The target was a MOSC domain-containing protein from Actinomycetota.

Target sequence: MPTVARFNVTPVKSTALHHPDHIRVERSGVVGNRDFFFLDENGKLFGGSKLGPLVRIHAEHDEQTDSLRLSFPDGVAVSGSAAGDGEALEVDFWGRRVIVRVVEGPWTEHLSRFAGRDLRLVRVERPGDGNDVRPITLVSLASVEELARQGGMGSPLDPRRFRMTIELAGLAPHEEDRWSGRRVRVGDVALEVVEPVPRCVVTTQDPSTGERDFPTLSVIKRYRGVSDDGDLLFGVYASVEEPGTVRVGDPLILD

Starting binder sequence: MFKVKDFDKDVYYDVYEYLYDKNRDLVDEIEDKHGYFGEGYSAKEKLEVLVKFYPDELEEFLKEQ

All structures and all effects of edits were inferred from computational predictions, not measured.

The first design combined the binder edits D14E and S42D, which were predicted to weaken binding. Binder D14 had formed a salt bridge with target K221, and binder S42 had rested against target D229. The variant could not be placed reliably on the target, leaving its contacts unknown. An acid beside D229 may have been repelled, but neither edit was tested alone.

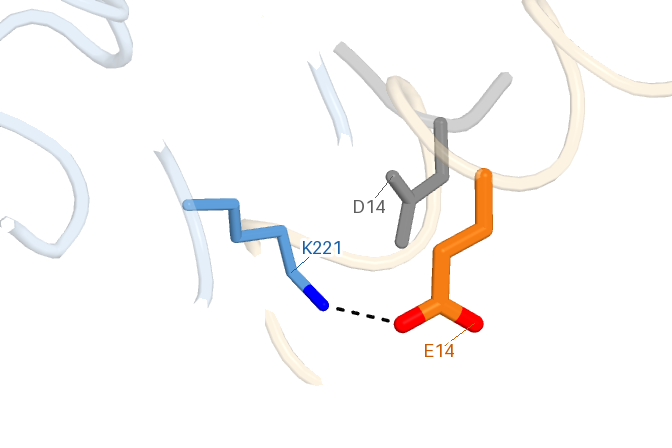
D14E near target K221, with the old side chain in gray, the new one in orange and the target in blue. Dashes in these pictures mark polar contacts in a single prediction; the discussion ignores those that don't recur across predictions.

Against the target, the Y20Q design was predicted to perform worse than the starting binder. Y20, in the binder's first helix, had packed against target V201. No dependable binding position emerged with glutamine, whose smaller, polar side chain was probably a poor substitute for a ring against valine.

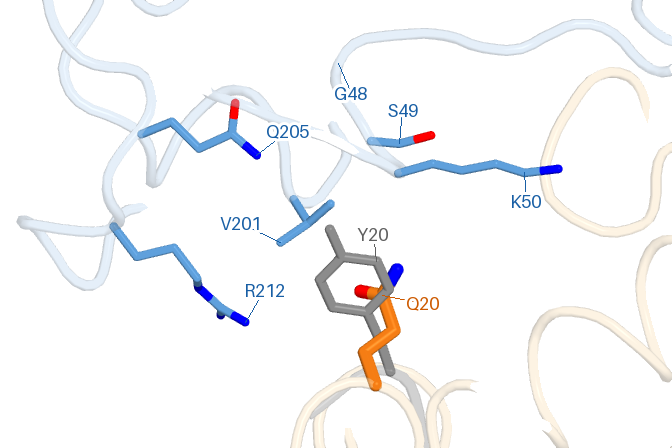
Y20Q, overlaid on the earlier design's pose, near target S49, V201 and R212.

Between D32E and the starting binder, the predicted advantage went to the starting binder. D32, in the binder's second helix, had only grazed target K44. The variant's placement was uncertain, and so faint an original contact did not explain the loss.

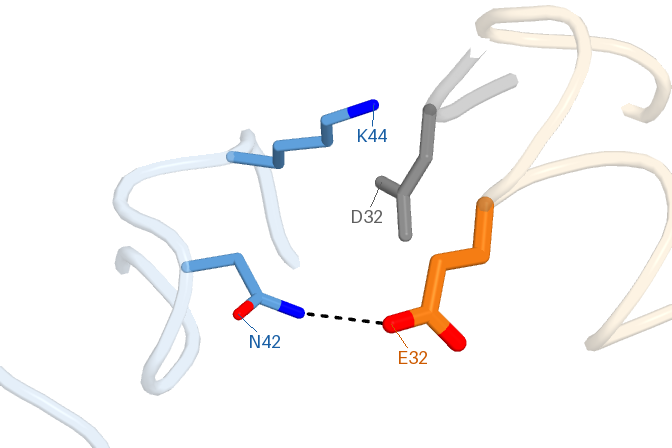
D32E beside target N42 and K44.

For D32Y with S42A, the computed outcome was negative for binding. These edits put a bulky ring in place of the acid near target K44 and removed a hydroxyl beside target D229. No reliable arrangement of the complex was found, and the two effects could not be separated.

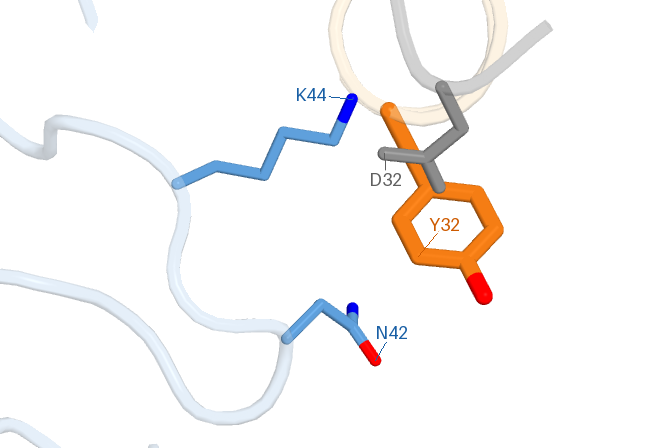
D32Y beside target N42 and K44.

When A43Y was made, predicted recognition of the target improved greatly. A43, in the binder's third helix, had packed against target G230 and hydrogen-bonded through its backbone to target D231. Tyrosine kept both interactions and added packing against D231. Its broad ring probably covered this target loop better than a methyl group could. This became the best design so far, and A43Y was carried forward.

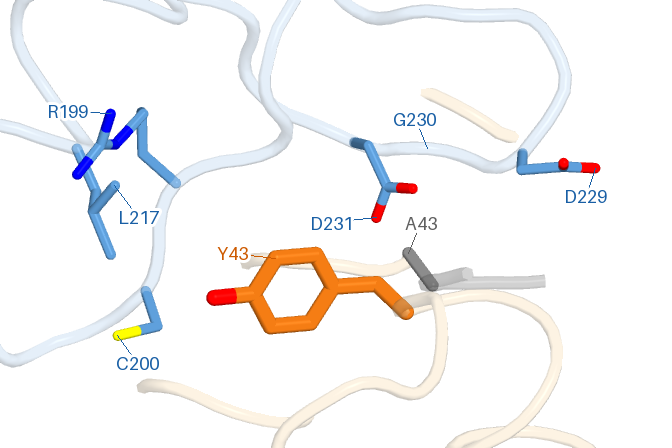
A43Y among target R199, L217, G230 and D231.

With R24Q and K44Q, the modelled complex seemed more loosely bound than the A43Y design. Binder R24, in the second helix, had hydrogen-bonded to the backbone of target S49 and K50, which the shorter glutamine scarcely reached. Binder K44, in the third helix, had packed against target D229 and shared a backbone hydrogen bond with it, whereas Q44 only brushed it. Either loss could have mattered.

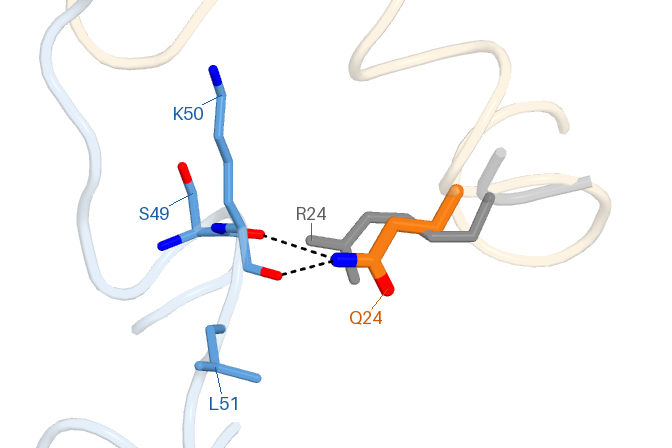
R24Q near target S49, K50 and L51.

Together, E31D, D32E and G40Y were predicted to make binding much weaker. Binder position 31 kept its salt bridge to target K50. Position 32, which also paired with K50 in the best design so far, switched to target R117 and stayed near the like charge of target D40. In the binder's loop, Y40 packed against target W94 and D132, but neighbouring E39 lost its backbone hydrogen bond to W94. The new contacts apparently did not repay the disturbance.

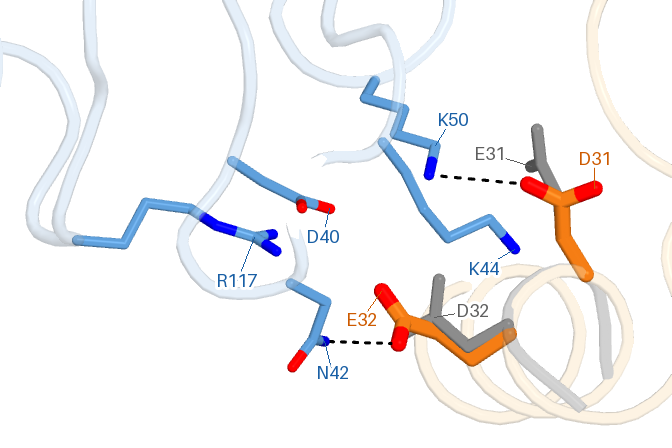
D32E and E31D among target D40, N42, K44, K50 and R117.

The R24K design performed far worse in prediction than the best design so far. Lysine preserved the charge and the contacts with target K50 but lost the hydrogen bond to the backbone of target S49, plausibly because it lacks arginine's branched set of donors. Binder Y12 also lost its packing against target D229. These modest changes did not fully explain so large a drop.

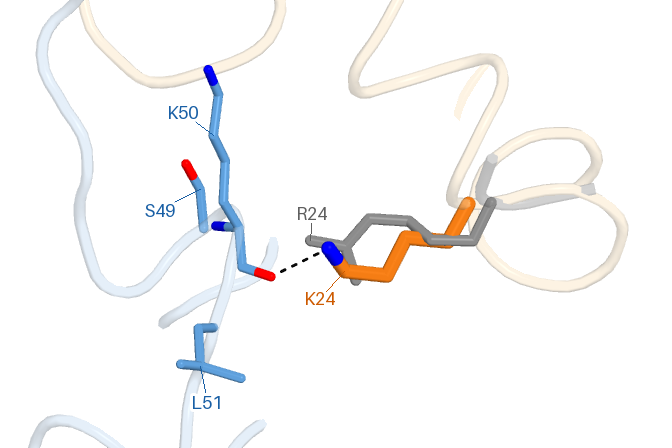
R24K near target S49, K50 and L51.

When Y20Q with S42H was compared with the best design so far, the predicted advantage lay heavily with the latter. There, binder Y20 packed against target V201 and R212 and hydrogen-bonded to the backbone of target S49, while binder S42 made only glancing contacts. The variant had no trustworthy placement. The result agreed with the earlier Y20Q loss, although histidine may have contributed.

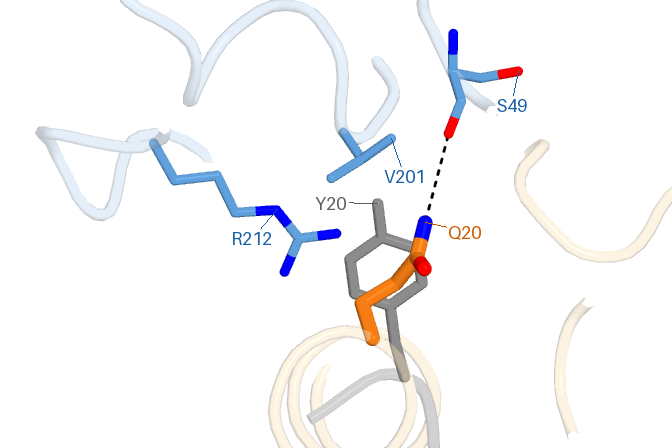
Y20Q near target S49, V201 and R212.

The computed effect of Y41F with K44F was unfavorable. Binder F41 packed against target W94, which the tyrosine had only skimmed, and binder F44 retained lysine's packing and backbone hydrogen bond with target D229. The contacts did not account for the decline, though removing a positive charge near an acidic target loop was a possible cause.

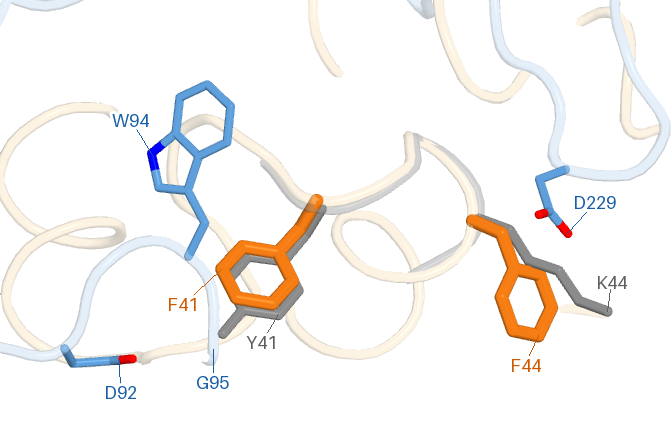
Y41F and K44F with target D92, W94, G95 and D229.

Once G40V was introduced, recognition of the target was expected to deteriorate. Valine packed against target W94, where glycine had made little contact, and binder Y36 gained packing against target D92 and W94. However, binder E39 lost its backbone hydrogen bond to W94, as in the design containing G40Y. The loop may have depended on a backbone shape that glycine adopts most easily.

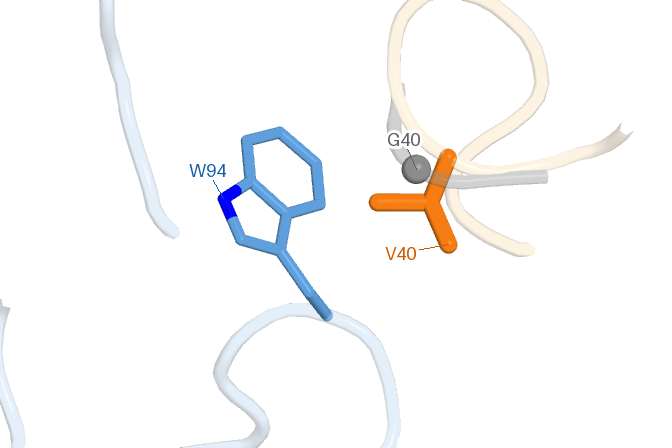
G40V beside target W94.

With Y12R, the predicted complex appeared less tightly bound. Y12, in the binder's first helix, had lain against target D229 and G230, but arginine hardly met D229 despite their opposite charges. Binder Y43 lost its packing against G230, and binder K44 lost its hold on D229. The ring at position 12 thus seemed to help seat this target loop against the binder's third helix.

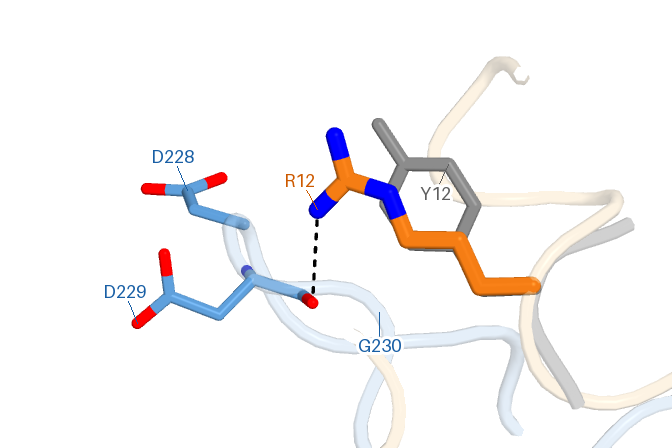
Y12R near target D228, D229 and G230.

The pair Y13F and G35R was predicted to strengthen binding. Binder F13 packed against target L217 and L232 as tyrosine had, offering the leucines a wholly nonpolar ring. In the binder's loop, G35 had made no consistent contact, whereas R35 formed a salt bridge with target D92 and a hydrogen bond to the backbone of target G95. These additions may have outweighed losses elsewhere, including binder E39's backbone bond to target W94, but neither edit was isolated. Both joined A43Y in the best design so far.

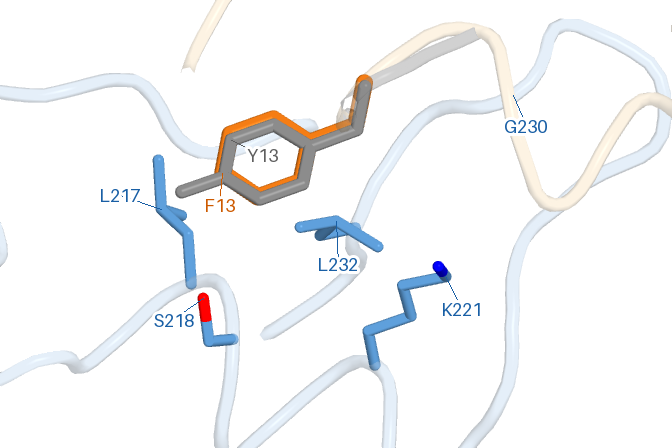
Y13F among target L217, S218, K221 and L232.

Against the target, the design with R24K, E39P and Y43F was predicted to perform better than the best design so far. Binder F43 kept tyrosine's contacts and also reached the nonpolar target L232. Binder P39 gave up glutamate's hydrogen bonds to target S49 and W94 but still packed against W94, as binder Y41 now did too; proline may have stiffened the loop usefully. Binder K24 barely reached target S49 and K50. Since R24K alone had been strongly unfavorable, its companions may have compensated for it or changed its setting. All three edits were carried forward.

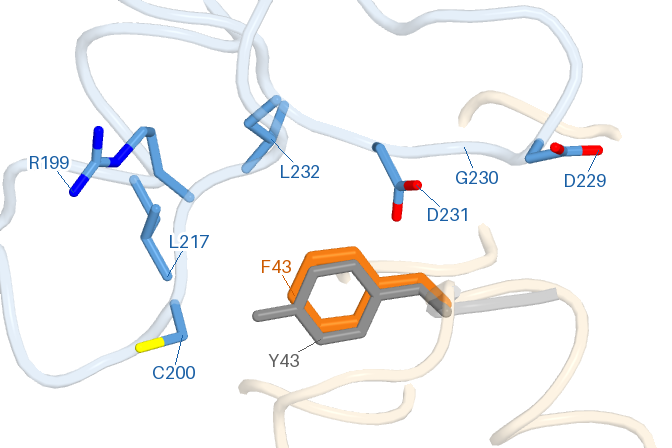
Y43F among target L217, G230, D231 and L232.

Set against this updated design, K9H, D10S and R35V together were at a large predicted disadvantage. Binder K9 and R35 had formed salt bridges with target D228 and D92, respectively, and the backbone of binder D10 had hydrogen-bonded to target K221. The variant could not be positioned with confidence. Removing charged partners from separate parts of the interface was a plausible cause, though no single edit could be blamed.

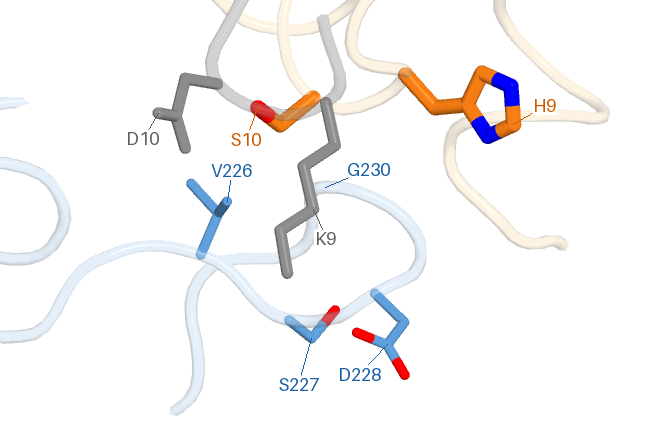
D10S and K9H, overlaid on the earlier design's pose, near target V226, S227, D228 and G230.

For D14G, the computed outcome was negative for binding. Binder D14 had paired with target K221, whereas glycine made no lasting contact. The lost salt bridge was the simplest explanation, although glycine may also have destabilized the first helix.

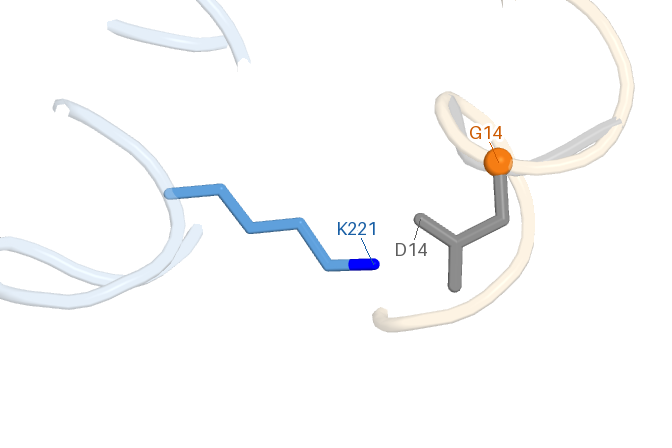
D14G beside target K221.

The best design overall carried Y13F, R24K, G35R, E39P and A43F relative to the start. It was predicted to bind far better than the starting binder, with a confidently modelled interface.

Final binder sequence: MFKVKDFDKDVYFDVYEYLYDKNKDLVDEIEDKHRYFGPGYSFKEKLEVLVKFYPDELEEFLKEQ

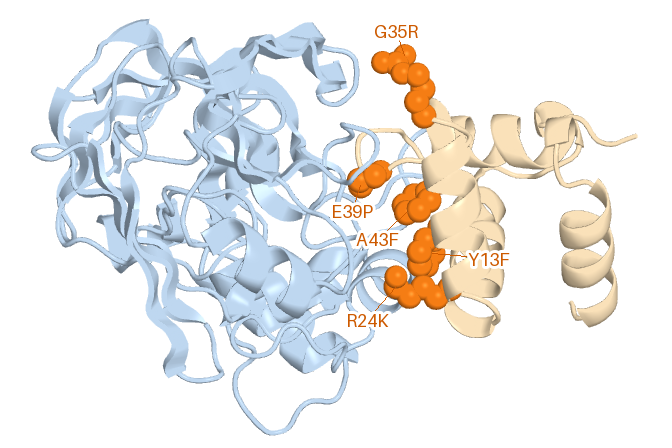
The final complex, with the target in pale blue, the binder in pale orange and side chains that differ from the start as orange spheres.

The predictions favored aromatic binder side chains around the target's D229 to L232 loop. The clearest gain came from a ring at position 43, first tyrosine and later phenylalanine, accompanied by Y12 against target D229 and G230 and F13 against target L217 and L232. Elsewhere, the preferred binder set Y20 against target V201, and P39 and Y41 against target W94. Complementary charges completed the interface: binder K9, D14, D21, D32 and R35 paired with target D228, K221, R212, K50 and D92, respectively, although D21 was never varied.

As single binder edits, the predictions disfavored arginine at 12, glycine at 14, glutamine at 20, a longer acid at 32 and valine at 40. Replacing binder S42 or K44 also fared poorly, though only tested alongside other edits, and lysine at 24 was accepted only in combination. Overall, they favored adding aromatic packing and matched charges while preserving the glycine in the binder's loop beside target W94.